The surface this antibody Fv covers on its target, an Amphi-Trp domain-containing protein from Halobacteria, is mostly helical, with nonpolar side chains lying among charged ones. Every structure here is computed, as is every verdict on whether a mutation strengthens, weakens or maintains binding.

Target: MISFEASDRLVAAAEEWGEARLEERDEAIETKVEQALLEVEHLVSGAHEVDFEVDGRTVHLEPTDALATFLERQATAKGLDESDVLALHVDLFARVFLDDEERPSNAPPT

Starting binder: VH: EVQLVESGGGLVQPGGSLRLSCAASGYLDDFDEMNWVRQAPGKGLEWMGWIVVLYDKAIYADSVKGRFTFSLDTSKSTAYLQMNSLRAEDTAVYYCARISNVEGTIYWGQGTLVTVSS VL: DIQMTQSPSSLSASVGDRVTITCKASQNITLVIAWYQQKPGKAPKALIYSTTNLQSGVPYRFSGSGSGTDFTLTISSLQPEDFATYYCQQISGRPYTFGQGTKVEIK

Structure prediction before any mutation:
């Protein structure tokens, strides 16, 4: 299990998206966290599901073995913790896909 | 320390094409964003777009969308800007700027001048 | 698009003066504001990233502050080498727009 805080960029994008759809803030955050986690899991392992939980903006992920290994290698190379690297992936997803409404390749339909 | 060197600027006729390079001195990190920014003579800075290393994905400002293409060659640590259908208003110094999300910093190249003669 | 409006567009000040440059966004900026210094004929140089984070090698007389729509770059004691044009940039919502610049001249 890896835990991290969803970035301000992801939370802001989720809030904007949820407001347009009249969704509650927590549901909107969970939806966008799921999309971000699926993108990185699919990139590494080809997974179509992700095992996670969100409490407010705190995210708990049970990574696949492939993702866990990938994150460990990145963390070592960058001098960071695995949770910091995962947080960077989620923030990068928000910058790439959530700022201009582009759909990620493996995100669930919304 | 990261250094960025732009090259490929020069004089070109309206309607012409030109390719700029932005060479980084070290490896490009997966979380890096390579931005292109231009400055017309005596004017301010204009963001033109960026390309993200991890996804190899380019995002363009409306002013250049359809005419300009960003690309990466990660094996050479180099970003490219292909400019087509050039117009006089594209005359500017072209900068690349690397956002390092791991470091939380921005590095700029020295710029390269593109002149589109009328 | 988020418009960034700097004020003043130019100013003259004496060495040792406290200089304040403001940048006003057309919408709330919740994430990143950066500040740059550009000397004539040179590339921009990053001073501040993420509103308040002073970049490596930048003197402590430079500071950034602000939130929402109003952001400030302050030079606490102006030095001769601070003659330049200063730009803000928002890196929160695409396109990542710059302010129009503030030219600082020494009297």
């Amino acid at each position: 299990m890896i835990s991290f805080e969803a970035s301000d960029r992801l939370v802001a994008a989720a809030e904007e998206w949820g407001e347009a759809r009249l969704e509650e803030r927590d549901e909107a955050i969970e939806t966008k966290v799921e999309q971000a986690l699926l993108e990185v899991e699919h990139l590494v392992s080809g997974a179509h599901e992700v095992d996670f939980e969100v409490d407010g903006r705190t995210v708990h992920l049970e990574p696949t073995d492939a993702l866990a290994t990938f994150l460990e290698r990145q963390a070592t190379a960058k001098g960071l913790d695995e949770s910091d690297v995962l947080a960077l992936h989620v923030d990068l997803f928000a910058r790439v896909f959530l700022d201009d409404e582009e759909r990620p390749s493996n995100a669930p339909p919304t | 320390e990261v250094q960025l060197v732009e090259s490929g600027g020069g004089l070109v006729q309206p309607g012409g094409s030109l390719r700029l390079s932005c060479a980084a001195s070290g490896y490009l990190d997966d979380f890096d964003e390579m931005n292109w920014v231009r400055q017309a003579p005596g004017k301010g800075l204009e963001w033109m777009g960026w390309i993200v290393v991890l996804y190899d994905k380019a995002i363009y400002a409306d002013s250049v969308k359809g005419r300009f293409t960003f690309s990466l060659d990660t094996s050479k640590s180099t970003a490219y800007l292909q400019m087509n259908s050039l117009r006089a208003e594209d005359t500017a110094v072209y900068y690349c700027a690397r956002i390092s999300n791991v470091e939380g910093t921005i590095y700029w190249g020295q710029g390269t001048l593109v002149t589109v003669s009328s | 698009d988020i418009q960034m409006t700097q004020s003043p567009s130019s100013l003259s000040a004496s060495v040792g003066d406290r200089v304040t440059i403001t940048c006003k966004a057309s919408q709330n900026i919740t994430l990143v504001i950066a500040w740059y210094q550009q000397k004539p004929g040179k590339a921009p140089k990053a001073l501040i990233y993420s509103t308040t984070n002073l970049q490596s090698g930048v003197p402590y007389r430079f500071s950034g502050s602000g939130s929402g729509t109003d952001f400030t770059l302050t030079i606490s004691s102006l030095q001769p080498e601070d003659f330049a044009t200063y730009y803000c940039q928002q890196i929160s919502g695409r396109p990542y727009t710059f302010g129009q610049g503030t030219k600082v001249e020494i009297k």

Heavy- and light-chain residues carry the prefixes H: and L:, numbered sequentially along each chain, and target residues have no prefix. Each variant is built on the reference, the best design so far, and its mutations are kept only if it takes over that role.

H:D29E + H:K57V is predicted to destabilize the complex. In CDR-H1, the longer glutamate preserves the salt bridge that H:Asp29 makes with Lys78, but nearby H:Phe31 loses touch with that lysine. In CDR-H2, H:Lys57 lies against Val96 and Phe97, while the shorter valine reaches only Val96. Either loss of packing could matter.

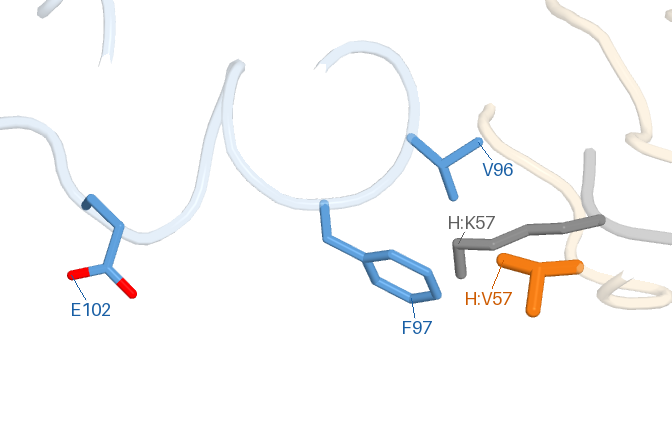
H:K57V beside Val96, Phe97 and Glu102, with the old side chain gray, the new one orange and target residues blue. Dashes in these pictures mark polar contacts in a single prediction; the text counts only contacts that most of the models share.

H:D29Y + H:K57R scores far below the reference. Arginine keeps the lysine's packing and adds a salt bridge to Glu102, but tyrosine has no charge to offer Lys78 and finds no lasting partner. That lost ion pair is the likelier cause.

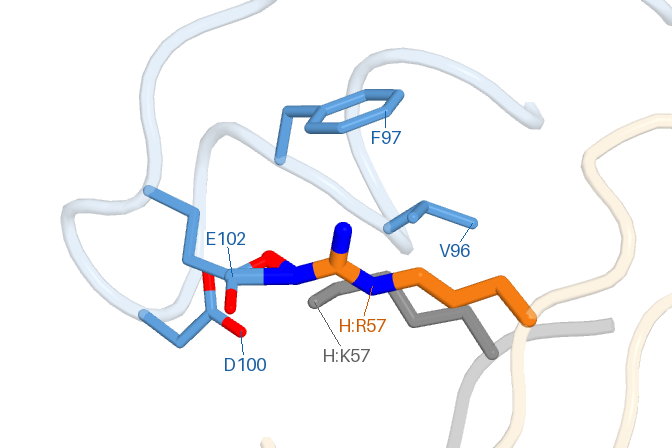
H:K57R with Val96, Phe97, Asp100 and Glu102.

With H:K57R + H:I59T, the predicted stability is essentially unchanged. This time the arginine rests only against Phe97, and position 59, also in CDR-H2, trades a faint contact with Val96 for one with Asp100. Arginine can evidently be tolerated at 57, which adds to the suspicion on H:D29Y.

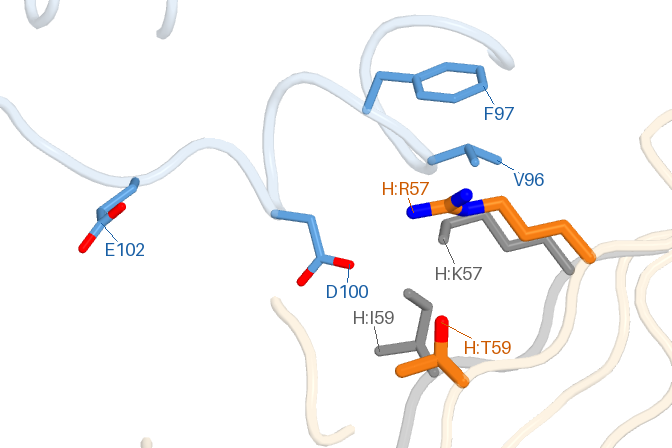
H:K57R + H:I59T near Val96, Phe97, Asp100 and Glu102.

L:T30L + L:R94E scores below the reference. In CDR-L1, leucine settles against Asp8, where threonine only grazed Ala12. In CDR-L3, L:Arg94 hydrogen-bonds to the backbone of Arg95 and leans on Asp99, and glutamate loses both interactions. An acid plausibly sits poorly beside Asp99 and Asp100. Elsewhere, H:Glu33 and H:Asn101 engage Arg9 and H:Tyr55 reaches Phe93, while other heavy-chain contacts lapse.

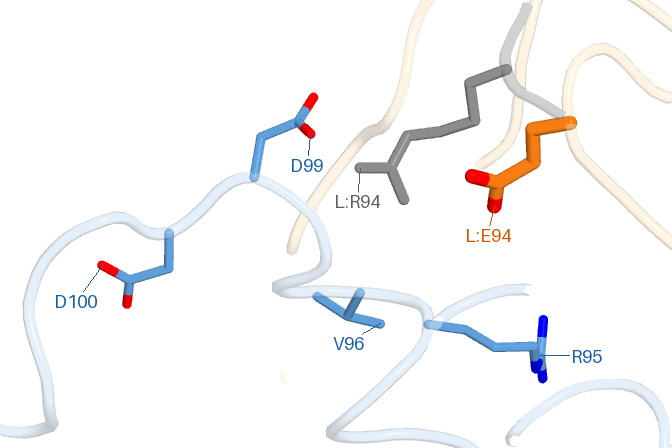
L:R94E beside Arg95, Val96, Asp99 and Asp100.

H:L54G + H:Y55W scores about level with the reference. Glycine gives up the CDR-H2 leucine's packing against Leu43 and Leu92. Tryptophan covers both, retains the tyrosine's contacts with Glu39, Leu92, Val96 and Phe97, and adds Phe93, so the larger ring may compensate for its missing neighbor. The binder also repositions, and CDR-H1 lets go of Gln74 and Lys78.

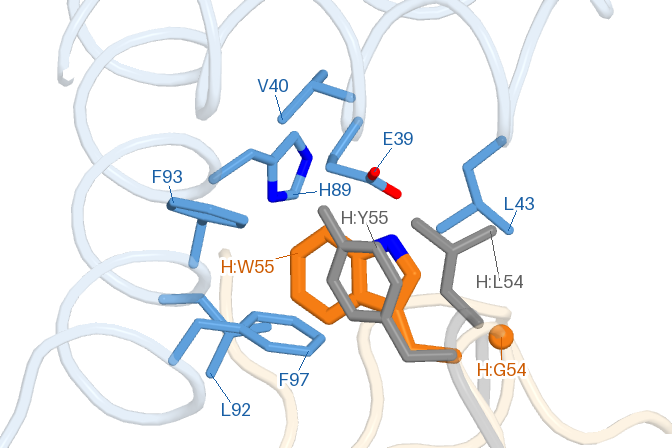
H:L54G + H:Y55W among Glu39, Val40, Leu43, His89, Leu92, Phe93 and Phe97, with the old binder overlaid on the new pose.

H:E33M + H:Y55I is predicted to destabilize the complex severely. The variant cannot be placed reliably, so only the old contacts offer clues. Methionine cannot reproduce the salt bridge from H:Glu33 in CDR-H1 to Arg95, and isoleucine lacks the broad ring that H:Tyr55 spreads over the nonpolar patch. Either or both could be responsible.

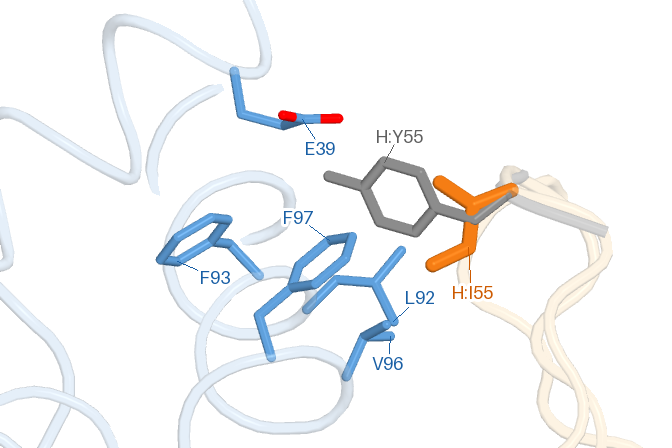
H:Y55I near Glu39, Leu92, Phe93, Val96 and Phe97, with the variant overlaid on the earlier design's pose.

H:E103R + L:L31I leaves the predicted stability about where it was. Position 103 in CDR-H3 has no persistent target partner with either charge. In CDR-L1, isoleucine exchanges the leucine's contact with Asp8 for a light touch on Arg9, suggesting that this packing contributes little.

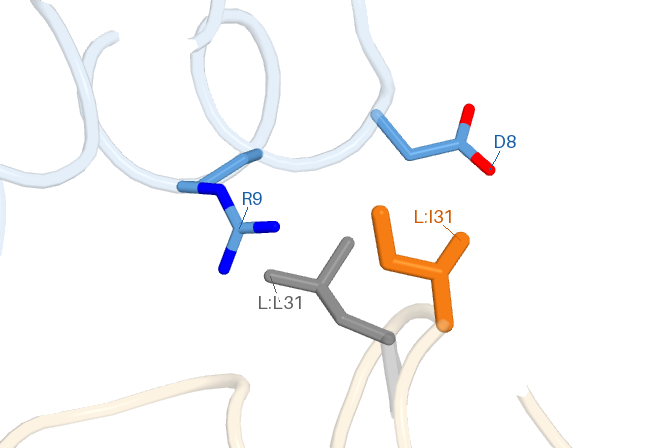
L:L31I beside Asp8 and Arg9.

H:D30T + L:L31T scores on a par with the reference. In CDR-H1, threonine drops the hydrogen bond from H:Asp30 to Gln74 and merely skims Gln74, Lys78 and Leu92. The light-chain threonine only brushes Asp8. Both original interactions look dispensable.

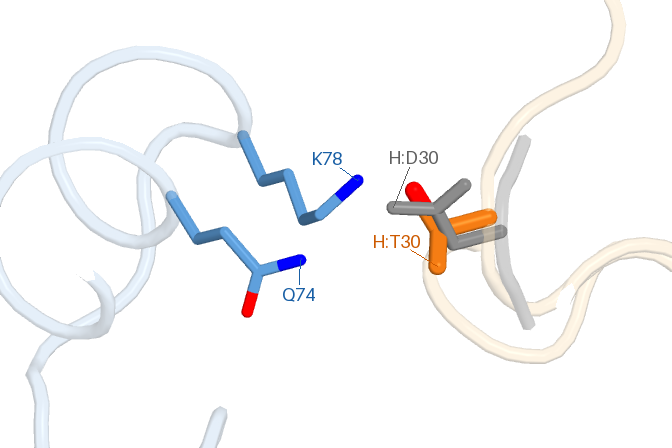
H:D30T beside Gln74 and Lys78.

For H:D30G + H:L54Y, the prediction is a much less stable complex. Glycine loses the Gln74 bond, but so did threonine, without evident cost. Tyrosine keeps Leu43 and reaches Phe70 and His89, yet leaves Leu92. Poorer coverage of Leu92 or a floppier CDR-H1 might explain the drop.

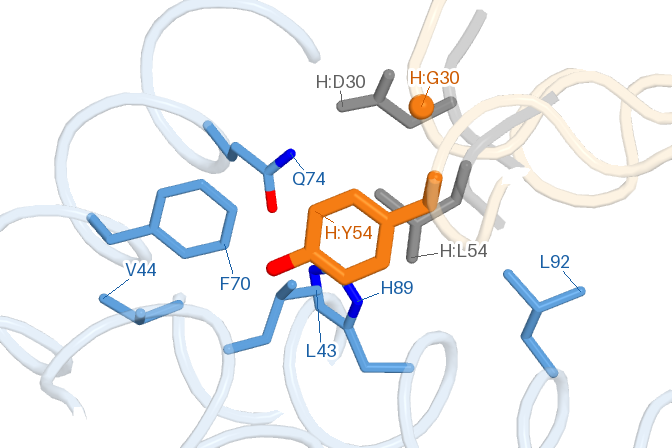
H:D30G + H:L54Y with Leu43, Val44, Phe70, Gln74, His89 and Leu92.

H:L54I + L:R94T scores below the reference. Isoleucine, branched closer to the backbone than leucine, holds Leu43 but not Leu92. Threonine is probably too short to stand in for L:Arg94: the bond to the Arg95 backbone disappears and Asp99 is scarcely reached. L:Tyr96 also loses its hydrogen bond to Asp99.

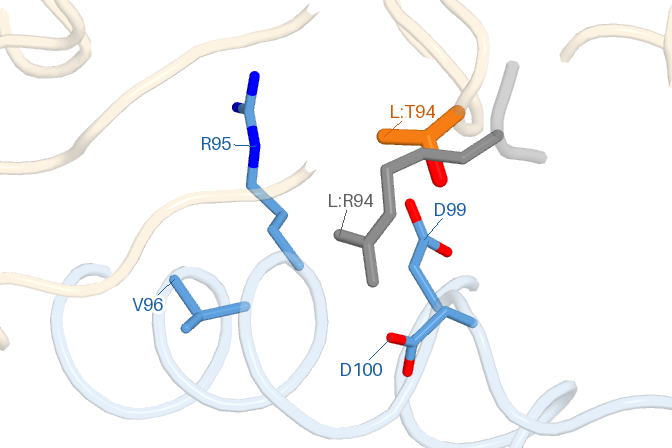
L:R94T near Arg95, Val96, Asp99 and Asp100.

H:F31K + H:L54A is predicted to destabilize the complex greatly, and no trustworthy binding arrangement emerges. H:Phe31 normally nestles among Lys78, Val85, Leu88 and His89, so lysine would bring a positive charge into a largely nonpolar site beside another lysine. Alanine also strips away most of the leucine at 54, with no tryptophan next door to compensate.

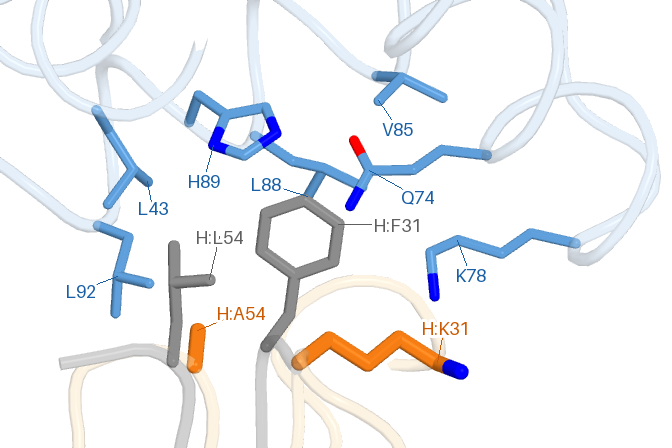
H:F31K + H:L54A among Leu43, Gln74, Lys78, Val85, Leu88, His89 and Leu92, with the variant overlaid on the earlier design's pose.

H:E103Y + L:P95R scores above the reference and replaces it. Neither position, in CDR-H3 and CDR-L3 respectively, holds on to the target before or after mutation. The binder does move: H:Glu33 gains a salt bridge to Arg9, H:Asn101 hydrogen-bonds to the same arginine, and H:Tyr55 reaches Phe93. Meanwhile H:Asp30 releases Gln74, H:Phe31 leaves Val85 and H:Trp50 leaves Arg95. Removing a proline could reshape CDR-L3, but these same exchanges accompanied the lower-scoring L:T30L + L:R94E, so they alone do not explain the gain.

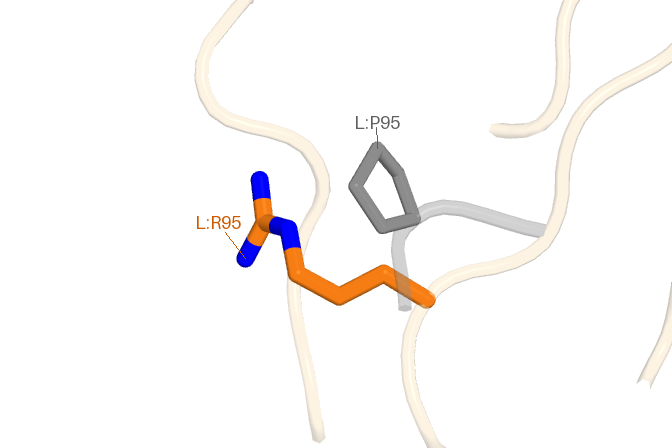
L:P95R, with the old binder overlaid on the new pose and no target residue near enough to draw.

H:G104K + L:G93S is predicted to stabilize the complex further and becomes the reference. In CDR-L3, serine keeps the glycine's backbone hydrogen bond to Arg95 and adds a hydrogen bond to Glu16, a natural partner for a hydroxyl. H:Trp50 and H:Leu54 close in on Leu92, although L:Arg94 loses its bond to the Arg95 backbone. Position 104 in CDR-H3 stays unengaged, making serine the more obvious contributor, though it is never tested alone.

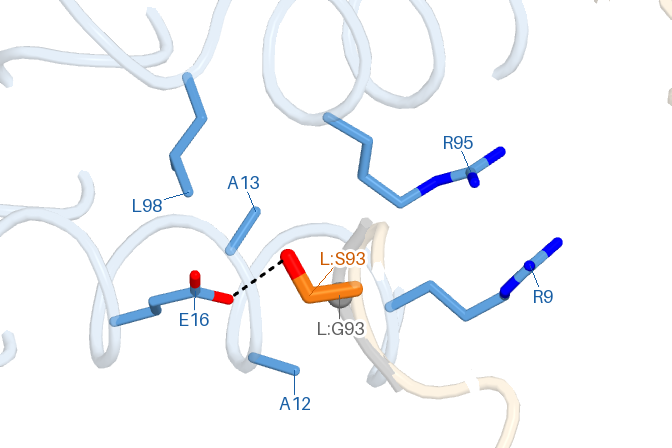
L:G93S with Arg9, Ala12, Ala13, Glu16, Arg95 and Leu98.

H:E33D + H:I99Q scores far below this new reference. H:Glu33 bridges Arg9 and Arg95, whereas aspartate, one methylene shorter, holds only Arg95. In CDR-H3, glutamine loses the isoleucine's slight contact with Arg9, and as the binder shifts, H:Asn101 releases that arginine too. Reach may matter here as much as charge.

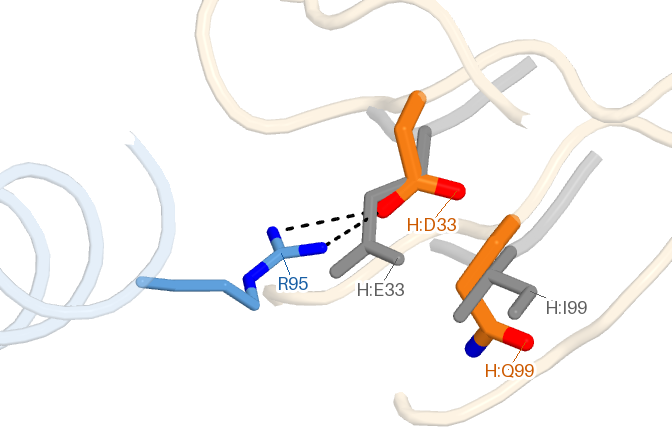
H:E33D + H:I99Q near Arg95, with the old binder overlaid on the new pose.

H:D29M + L:Y96V is predicted to destabilize the complex sharply. Methionine exchanges the Lys78 salt bridge for a backbone hydrogen bond with Gln74. In CDR-L3, L:Tyr96 hydrogen-bonds to Arg9 and Arg95 in the reference, and valine, short and lacking a hydroxyl, reaches neither. The binder reorients and H:Phe31 leaves Lys78, Leu88 and His89, so the damage probably spans both chains.

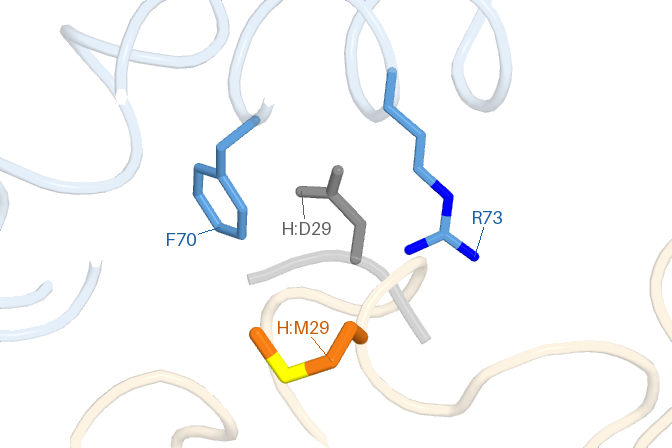
H:D29M near Phe70 and Arg73, with the old binder overlaid on the new pose.

The best design overall carries H:E103Y + H:G104K + L:G93S + L:P95R. It scores far above the starting binder, and its interface is predicted with confidence.

Final binder: VH: EVQLVESGGGLVQPGGSLRLSCAASGYLDDFDEMNWVRQAPGKGLEWMGWIVVLYDKAIYADSVKGRFTFSLDTSKSTAYLQMNSLRAEDTAVYYCARISNVYKTIYWGQGTLVTVSS VL: DIQMTQSPSSLSASVGDRVTITCKASQNITLVIAWYQQKPGKAPKALIYSTTNLQSGVPYRFSGSGSGTDFTLTISSLQPEDFATYYCQQISSRRYTFGQGTKVEIK

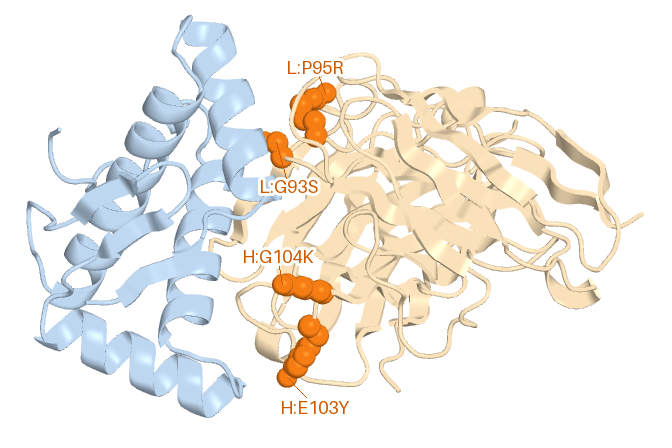
The whole final complex, with the target pale blue, the binder pale orange and side chains that differ from the start as orange spheres.

Against this target, the predictions favor nonpolar packing flanked by well-matched polar contacts, though paired mutations make each assignment an inference. The patch formed by Leu92, Phe93, Val96 and Phe97 suits a large aromatic at H:55, supported by H:Trp50, H:Val52 and H:Leu54. The site around Lys78, Leu88 and His89 suits H:Phe31, with H:Asp29 supplying the countercharge. Arg9 and Arg95 call for the reach of H:Glu33 and the hydrogen bonding of L:Tyr96, with H:Asn101 assisting at Arg9. A small hydroxyl at L:93 complements Glu16, and L:Arg94 ends up against Leu98, paired with Glu102.

The modelled results argue against putting a charge at H:31, shortening or neutralizing H:Glu33, replacing H:Asp29 or L:Arg94, trading H:Tyr55 or L:Tyr96 for smaller aliphatic residues, and leaving Leu92 poorly covered. L:31 appears forgiving, and H:30 accepts threonine. Loop positions that make no lasting target contact are also worth varying, since mutations there feature in both predicted gains.